# Design review: a nanobody against RecX

The target was the regulatory protein RecX from Nitrospirota.

Target sequence: MSRRVTSKAAPSPDQWLQLAVRALARSDRTTAQIERLLAAKGASPAQIRAAVRRLTSLRYLDDVAFAARWADRRLARMPMGRARLQDELLATGCPEHIVQAMLRTTYRKVSERDLAMQVVMLAGQASSTRTRDRLARLLSQRGFDDDTIETVMGPLMRDGS

Starting nanobody, numbered sequentially: QVQLVESGGGLVQAGGSLRLSCAASGRTSSILIMAWFRRAPGKEREFVAAIFWSDGSTYYTDSVKGRFTISRDHAKNTVSLQMNSLRPEDTAVYYCAAFARGPNPDDWILSWGQGTRVTVSA

In silico complex, binder last:
Amino acid sequence: MSRRVTSKAAPSPDQWLQLAVRALARSDRTTAQIERLLAAKGASPAQIRAAVRRLTSLRYLDDVAFAARWADRRLARMPMGRARLQDELLATGCPEHIVQAMLRTTYRKVSERDLAMQVVMLAGQASSTRTRDRLARLLSQRGFDDDTIETVMGPLMRDGS
Amino acid sequence: QVQLVESGGGLVQAGGSLRLSCAASGRTSSILIMAWFRRAPGKEREFVAAIFWSDGSTYYTDSVKGRFTISRDHAKNTVSLQMNSLRPEDTAVYYCAAFARGPNPDDWILSWGQGTRVTVSA
Repeated sequence: MSRRVTSKAAPSPDQWLQLAVRALARSDRTTAQIERLLAAKGASPAQIRAAVRRLTSLRYLDDVAFAARWADRRLARMPMGRARLQDELLATGCPEHIVQAMLRTTYRKVSERDLAMQVVMLAGQASSTRTRDRLARLLSQRGFDDDTIETVMGPLMRDGS
Repeated sequence: QVQLVESGGGLVQAGGSLRLSCAASGRTSSILIMAWFRRAPGKEREFVAAIFWSDGSTYYTDSVKGRFTISRDHAKNTVSLQMNSLRPEDTAVYYCAAFARGPNPDDWILSWGQGTRVTVSA
């Protein structure tokens, strides 16, 4: 092990690295979230860039893996459409190109139409009755687009005879 | 309002087939969608398949596409689920559900059957 010359005068990459590693031990974080944390603690842009490079090389930061874990966790808890998952991932600070790739991967594996049908069927389970307008609003709030909403609700609205 | 009775559950070996049936009675003219859900041990009830009563359009969860077929007999007010290429992970209690117009024409009511158990052994 090579001998290290210590200095207490300059902020060291190890100081910022250790702060970020402790934060990551408590919860999953994006690169942008770690950058904001370090800036709030007084790190310079150069110090932030250096810490992020090291955290990425050590596999503590990986926005692609973060987005995959987010999508898996969220869809396991609640059916949702592309627009809602996009908004959630962008709010974490994931880069847009990573978010768009994750949406393509996710909704290639899972049909938005089938998820919307699940929302429709389960909505009646949660309460005694629901109006057509309230159900359409729920689907929109869950991030399904108008074409998907029409596909699952259109027959209900045109012909209930 | 709408009463549902499932049948056809049982024990089958992996790779085998079963056909579930669900008979609807009562206010059957109000039915808009018939569906199958399932609950595996320790899990939440999950959607399996649905069919629109008027035009026969079908929907399936991804894990059963190509293996399960939902169908209807409009005259007998029955819905069936043909389950082929069964896997141990298909083991669950299967519930028939009917999504129907309520007394208020703007409202919908979801009715459930009692469930029928399907066990797929390795």

All structures and outcomes here are computed predictions, not laboratory measurements.

## 1. A50→V + T58→R + I109→H

With A50→V + T58→R in CDR2 and I109→H in CDR3, computed binding went down. In the parent, A50 lay against RecX M117, the T58 backbone hydrogen-bonded to RecX R113, and I109 grazed RecX S128. The variant could not be placed reliably, leaving the cause unclear. The starting design remained the parent.

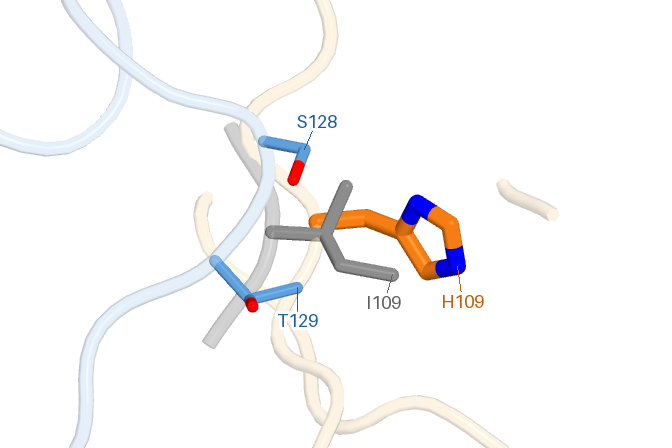
I109→H overlaid on the parent's pose, with the old side chain gray, the new one orange, and RecX S128 and T129 blue. Throughout, dashed lines are the polar contacts of just the one model drawn; the text follows the consensus of the predictions, so the two can differ.

## 2. F52→R + D107→G

The modelled interaction got stronger with F52→R in CDR2 and D107→G in CDR3. F52 had rested on RecX M117, V152, P155 and L156. Arginine kept the P155 contact and hydrogen-bonded to the RecX T151 backbone, a pairing suited to its long stem and polar tip. Position 107 traded packing on RecX T129 for a faint touch on R130, while binder F99 and W108 reached RecX G124. The new bond or a more flexible CDR3 may have helped. Both mutations were carried forward.

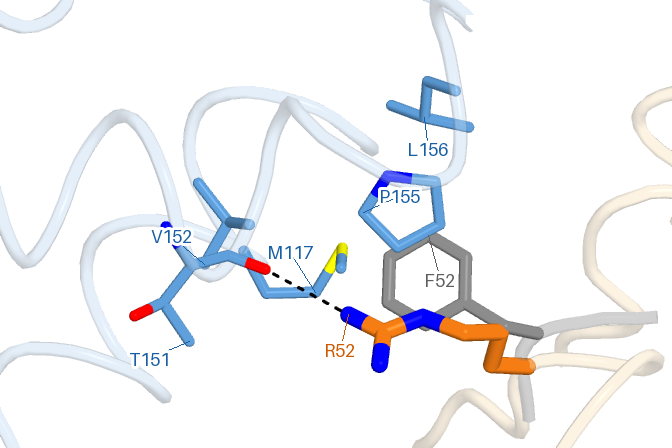
F52→R beside RecX M117, T151, V152, P155 and L156.

## 3. I33→Y + A50→R

Combining I33→Y in CDR1 with A50→R in CDR2 was expected to give a much weaker binder. I33 had contacted RecX M117 and M121, with A50 just reaching the latter. No dependable pose emerged, but larger, more polar side chains plausibly fitted poorly against these methionines. Neither was kept.

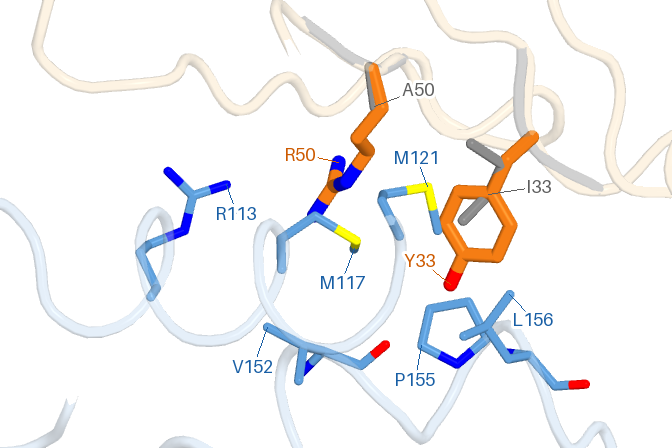
I33→Y + A50→R overlaid on the parent's pose near RecX M117, M121 and L156.

## 4. A50→L + R52→Q + D106→K

Computed binding fell sharply with A50→L + R52→Q in CDR2 and D106→K in CDR3. The variant, whose pose was uncertain, lacked the arginine that had bonded to RecX T151. It also put a positive charge where D106 had met RecX T131, next to R132. All three variants that enlarged A50 lost ground, suggesting limited room, though none tested it alone. The parent stayed.

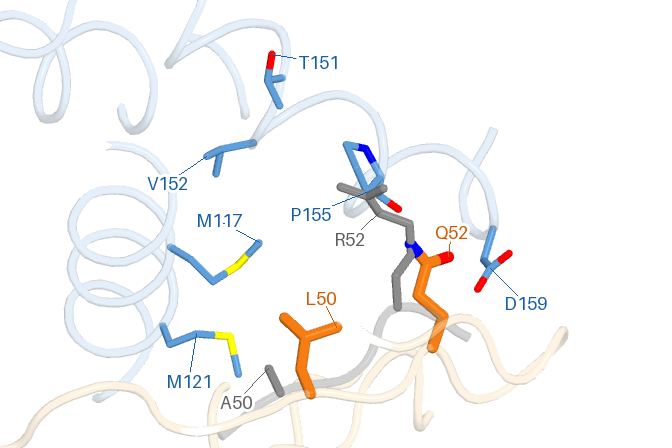
R52→Q + A50→L near RecX M117, M121, T151 and P155.

## 5. P105→S + W108→L + L110→F

The CDR3 variant P105→S + W108→L + L110→F was expected to be a stronger binder. P105 had made no stable contact, whereas the S105 backbone hydrogen-bonded to RecX R132. W108 had lain against RecX G124, L135 and L156. The smaller leucine kept L156, packed against RecX R132 and formed a backbone-to-backbone hydrogen bond with RecX R130.

F110 covered RecX M121, G124 and Q125, where leucine had reached only Q125. Glycine leaves a flat patch on a helix, which may have suited the ring. All three mutations entered the parent.

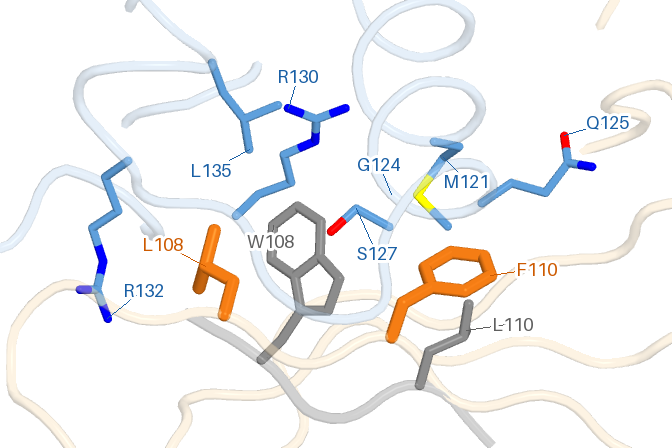
W108→L + L110→F among RecX M121, G124, Q125, R130 and R132.

## 6. Y59→I + S105→L + F110→E

With Y59→I in CDR2 and S105→L + F110→E in CDR3, the modelled interaction got much weaker. Two rings disappeared: Y59 from RecX R113 and M117, and F110 from the patch around RecX G124, where a charged glutamate would probably be unwelcome. Without a trustworthy pose, the fate of the S105 backbone bond was unknown. The variant was dropped.

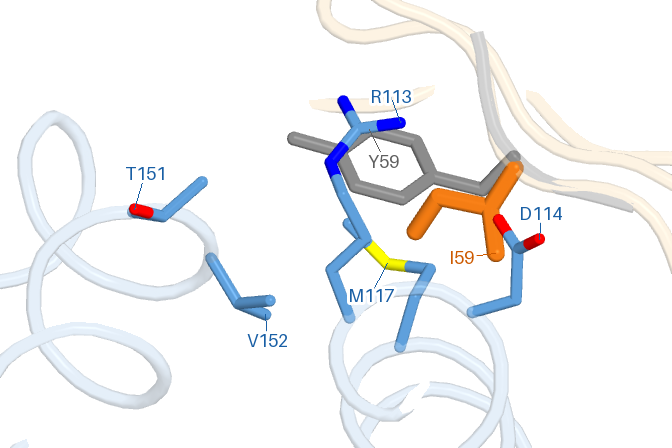
Y59→I overlaid on the parent's pose near RecX R113, D114 and M117.

## 7. S105→P + F110→L

Two CDR3 reversions, S105→P + F110→L, sent computed binding far down. Proline, which has no backbone NH, lost the hydrogen bond to RecX R132. Leucine held RecX G124 but no longer reached M121 or Q125. Binder L108 was still present, so S105, F110 or both evidently mattered to the parent, which was retained.

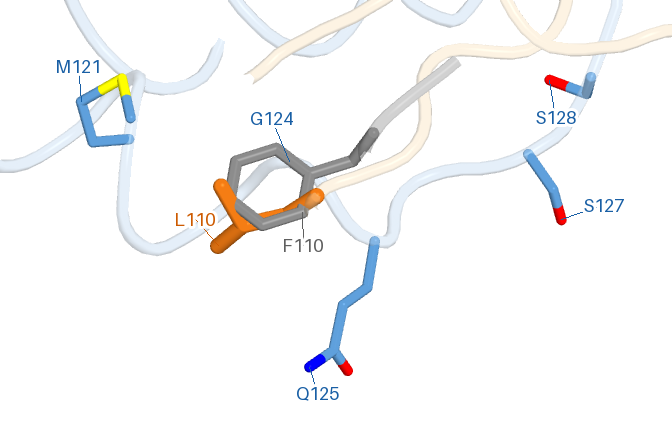
F110→L beside RecX M121, G124 and Q125.

## 8. S105→T + I109→P

A much weaker binder was predicted for S105→T + I109→P in CDR3. The pose shifted: T105 lost the bond to RecX R132 and merely brushed RecX A76, and P109 found no lasting partner. Binder L32, R52 and L108 lost their packing on RecX L156, P155 and R132, respectively. Branched threonine or rigid proline may have distorted the loop, and both were discarded.

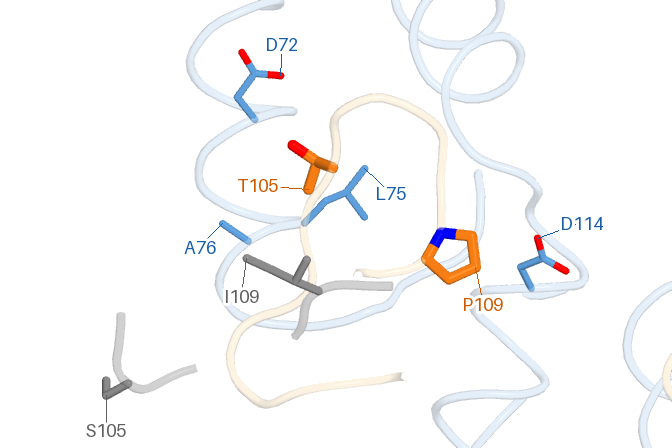
S105→T + I109→P, with the parent overlaid on the new pose and RecX D72, L75, A76 and D114 drawn.

## 9. L32→D + R101→G

After L32→D in CDR1 and R101→G in CDR3, the modelled interaction weakened greatly. Removing R101 might have eased repulsion from RecX R132, but aspartate replaced a hydrophobic partner of RecX L156, and glycine may have loosened the loop. No reliable pose was available to separate these effects, and the parent stood.

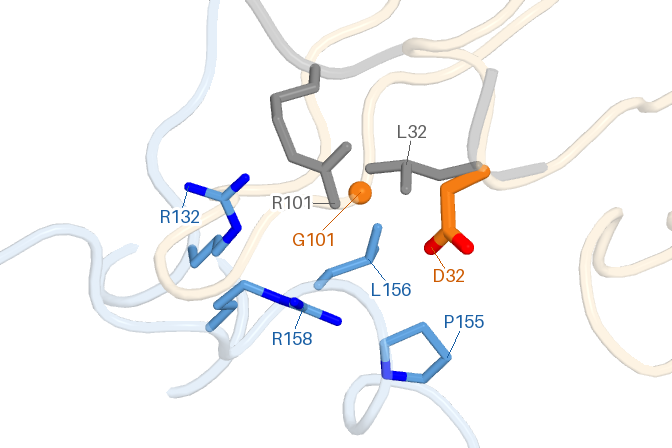
L32→D + R101→G overlaid on the parent's pose near RecX R132, P155, L156 and R158.

## 10. I33→V + R52→S + D106→N

Computed binding went up with I33→V + R52→S + D106→N, one mutation in each CDR. D106 had only skimmed RecX R130 to R132, whereas N106 hydrogen-bonded to the backbones of RecX R132 and D133. V33 kept RecX L156 but left M117 and M121. S52 stayed on RecX P155 without the bond to T151, and nearby binder D55 gained a salt bridge to RecX R158. The new polar contacts may have outweighed the losses. This variant became the parent.

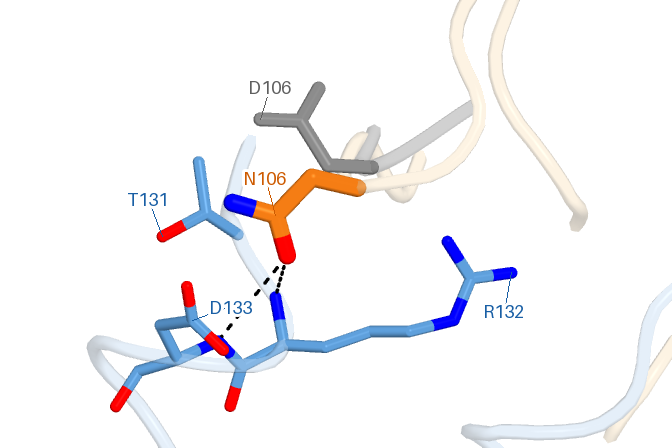
D106→N beside RecX T131, R132 and D133.

## 11. S52→D + N106→D + I109→K

S52→D in CDR2 with N106→D + I109→K in CDR3 was expected to make a far weaker binder. Each added a charge: against RecX P155, beside the RecX R132 and D133 backbones, and near RecX S128, respectively. The pose was unresolved, but earlier parents had carried D106, making the other two mutations likelier causes. None was kept.

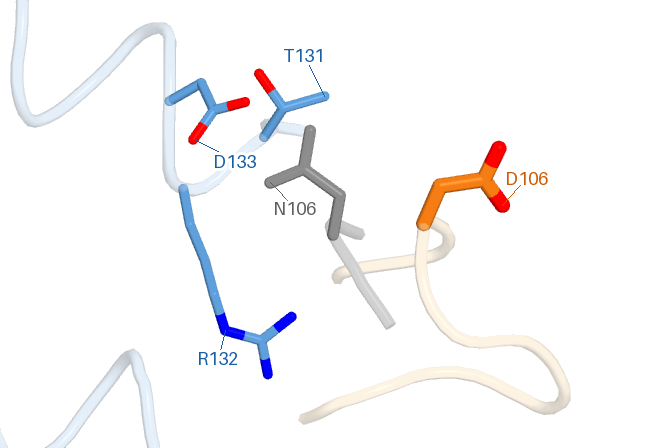
N106→D overlaid on the parent's pose beside RecX T131, R132 and D133.

## 12. R101→L + S105→W + F110→L

The modelled interaction became much weaker with R101→L + S105→W + F110→L, all in CDR3. R101 had made only glancing contacts, but S105 had bonded to RecX R132, and F110 had both covered the target helix and paired backbones with RecX S128. Crowding by tryptophan or loss of the F110 ring could explain the result, though no credible pose showed either. The parent was unchanged.

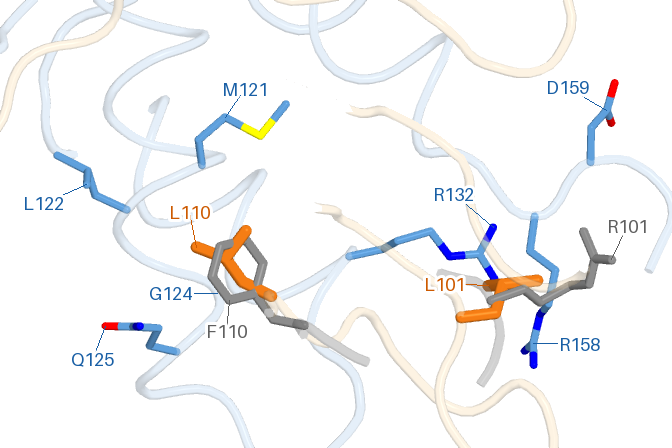
F110→L + R101→L near RecX M121, G124, Q125, R132 and R158.

## 13. L32→F + D55→N + F110→L

Spread over the three CDRs, L32→F + D55→N + F110→L lowered computed binding steeply. F32 still met RecX L156, but binder V33 and F99 lost it, perhaps displaced by the larger ring. Neutral N55 gave up the salt bridge to RecX R158. L110 kept only RecX G124 and lost the S128 backbone bond. The variant was set aside.

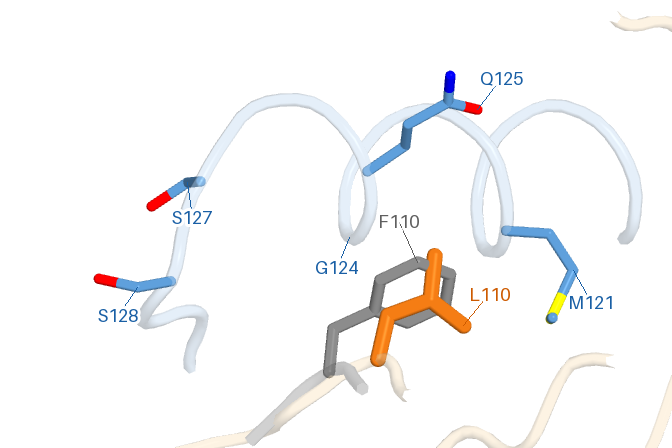
F110→L beside RecX M121, G124, Q125 and S128.

## 14. F99→V + N106→D

With F99→V + N106→D in CDR3, computed binding stayed about the same. V99 retained RecX M121 and L156 while losing V120, G124 and R130. D106 still hydrogen-bonded to the RecX R132 backbone, suggesting that asparagine was not essential. The salt bridge from binder D55 to RecX R158 also disappeared without a clear net cost. The parent was kept.

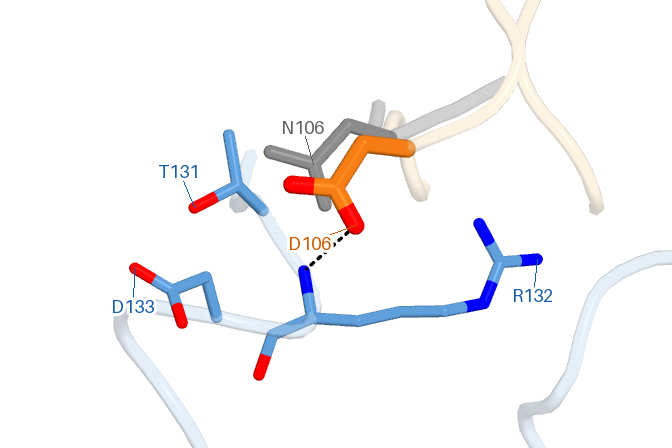
N106→D beside RecX T131, R132 and D133.

## 15. R101→L + F110→Y

The CDR3 pair R101→L + F110→Y made the modelled interaction far weaker. L101 settled against RecX R158, which lost its salt bridge to binder D55. Y110 kept RecX M121 and G124 but lost Q125 and S128, including the backbone bond. The added hydroxyl may have fitted poorly, although R101→L could also have been responsible. Neither was adopted.

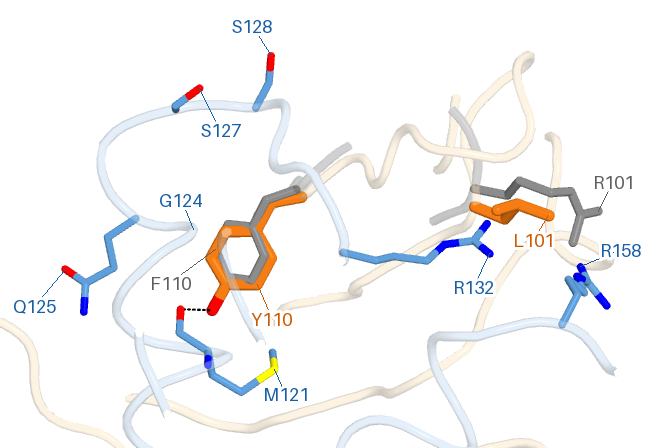
F110→Y + R101→L near RecX M121, G124, Q125, S128 and R158.

## The best design and what the predictions favor

Variant 10 was best overall and was expected to be a far stronger binder than the start. It carried I33→V + F52→S + P105→S + D106→N + D107→G + W108→L + L110→F.

Final sequence: QVQLVESGGGLVQAGGSLRLSCAASGRTSSILVMAWFRRAPGKEREFVAAISWSDGSTYYTDSVKGRFTISRDHAKNTVSLQMNSLRPEDTAVYYCAAFARGPNSNGLIFSWGQGTRVTVSA

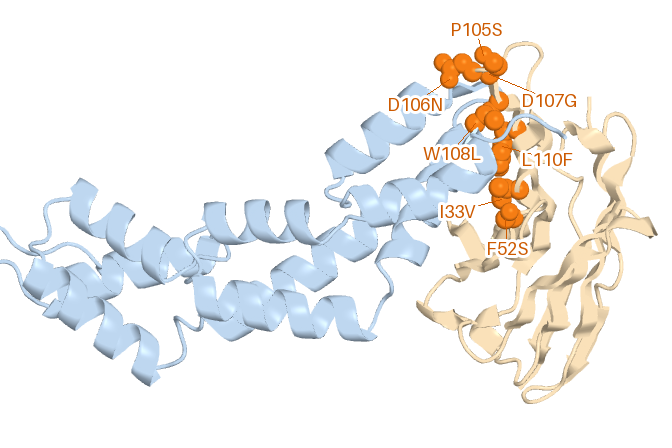
The final complex, with RecX pale blue, the nanobody pale orange and side chains that differ from the start as orange spheres.

The predictions favored hydrophobic cover for RecX M117, M121 and L156, supplied by binder L32, V33, A50, Y59, F99 and L108 alongside framework F37 and F47. Phenylalanine was preferred at binder position 110, over RecX G124. Every variant that replaced it fared much worse, although each carried other mutations.

They also favored a CDR3 able to hydrogen-bond along RecX S128 to D133, largely through backbone atoms, with serine at 105, asparagine or aspartate at 106, and leucine at 108. Binder K65 and D55 added salt bridges to RecX D114 and R158, the latter apparently dispensable.

On the evidence of combined mutations, the changes to avoid were larger residues at binder positions 33, 50 and 105, proline at 105 or 109, and negative charge at 32, 52 or 110, where the binder faced largely nonpolar surface.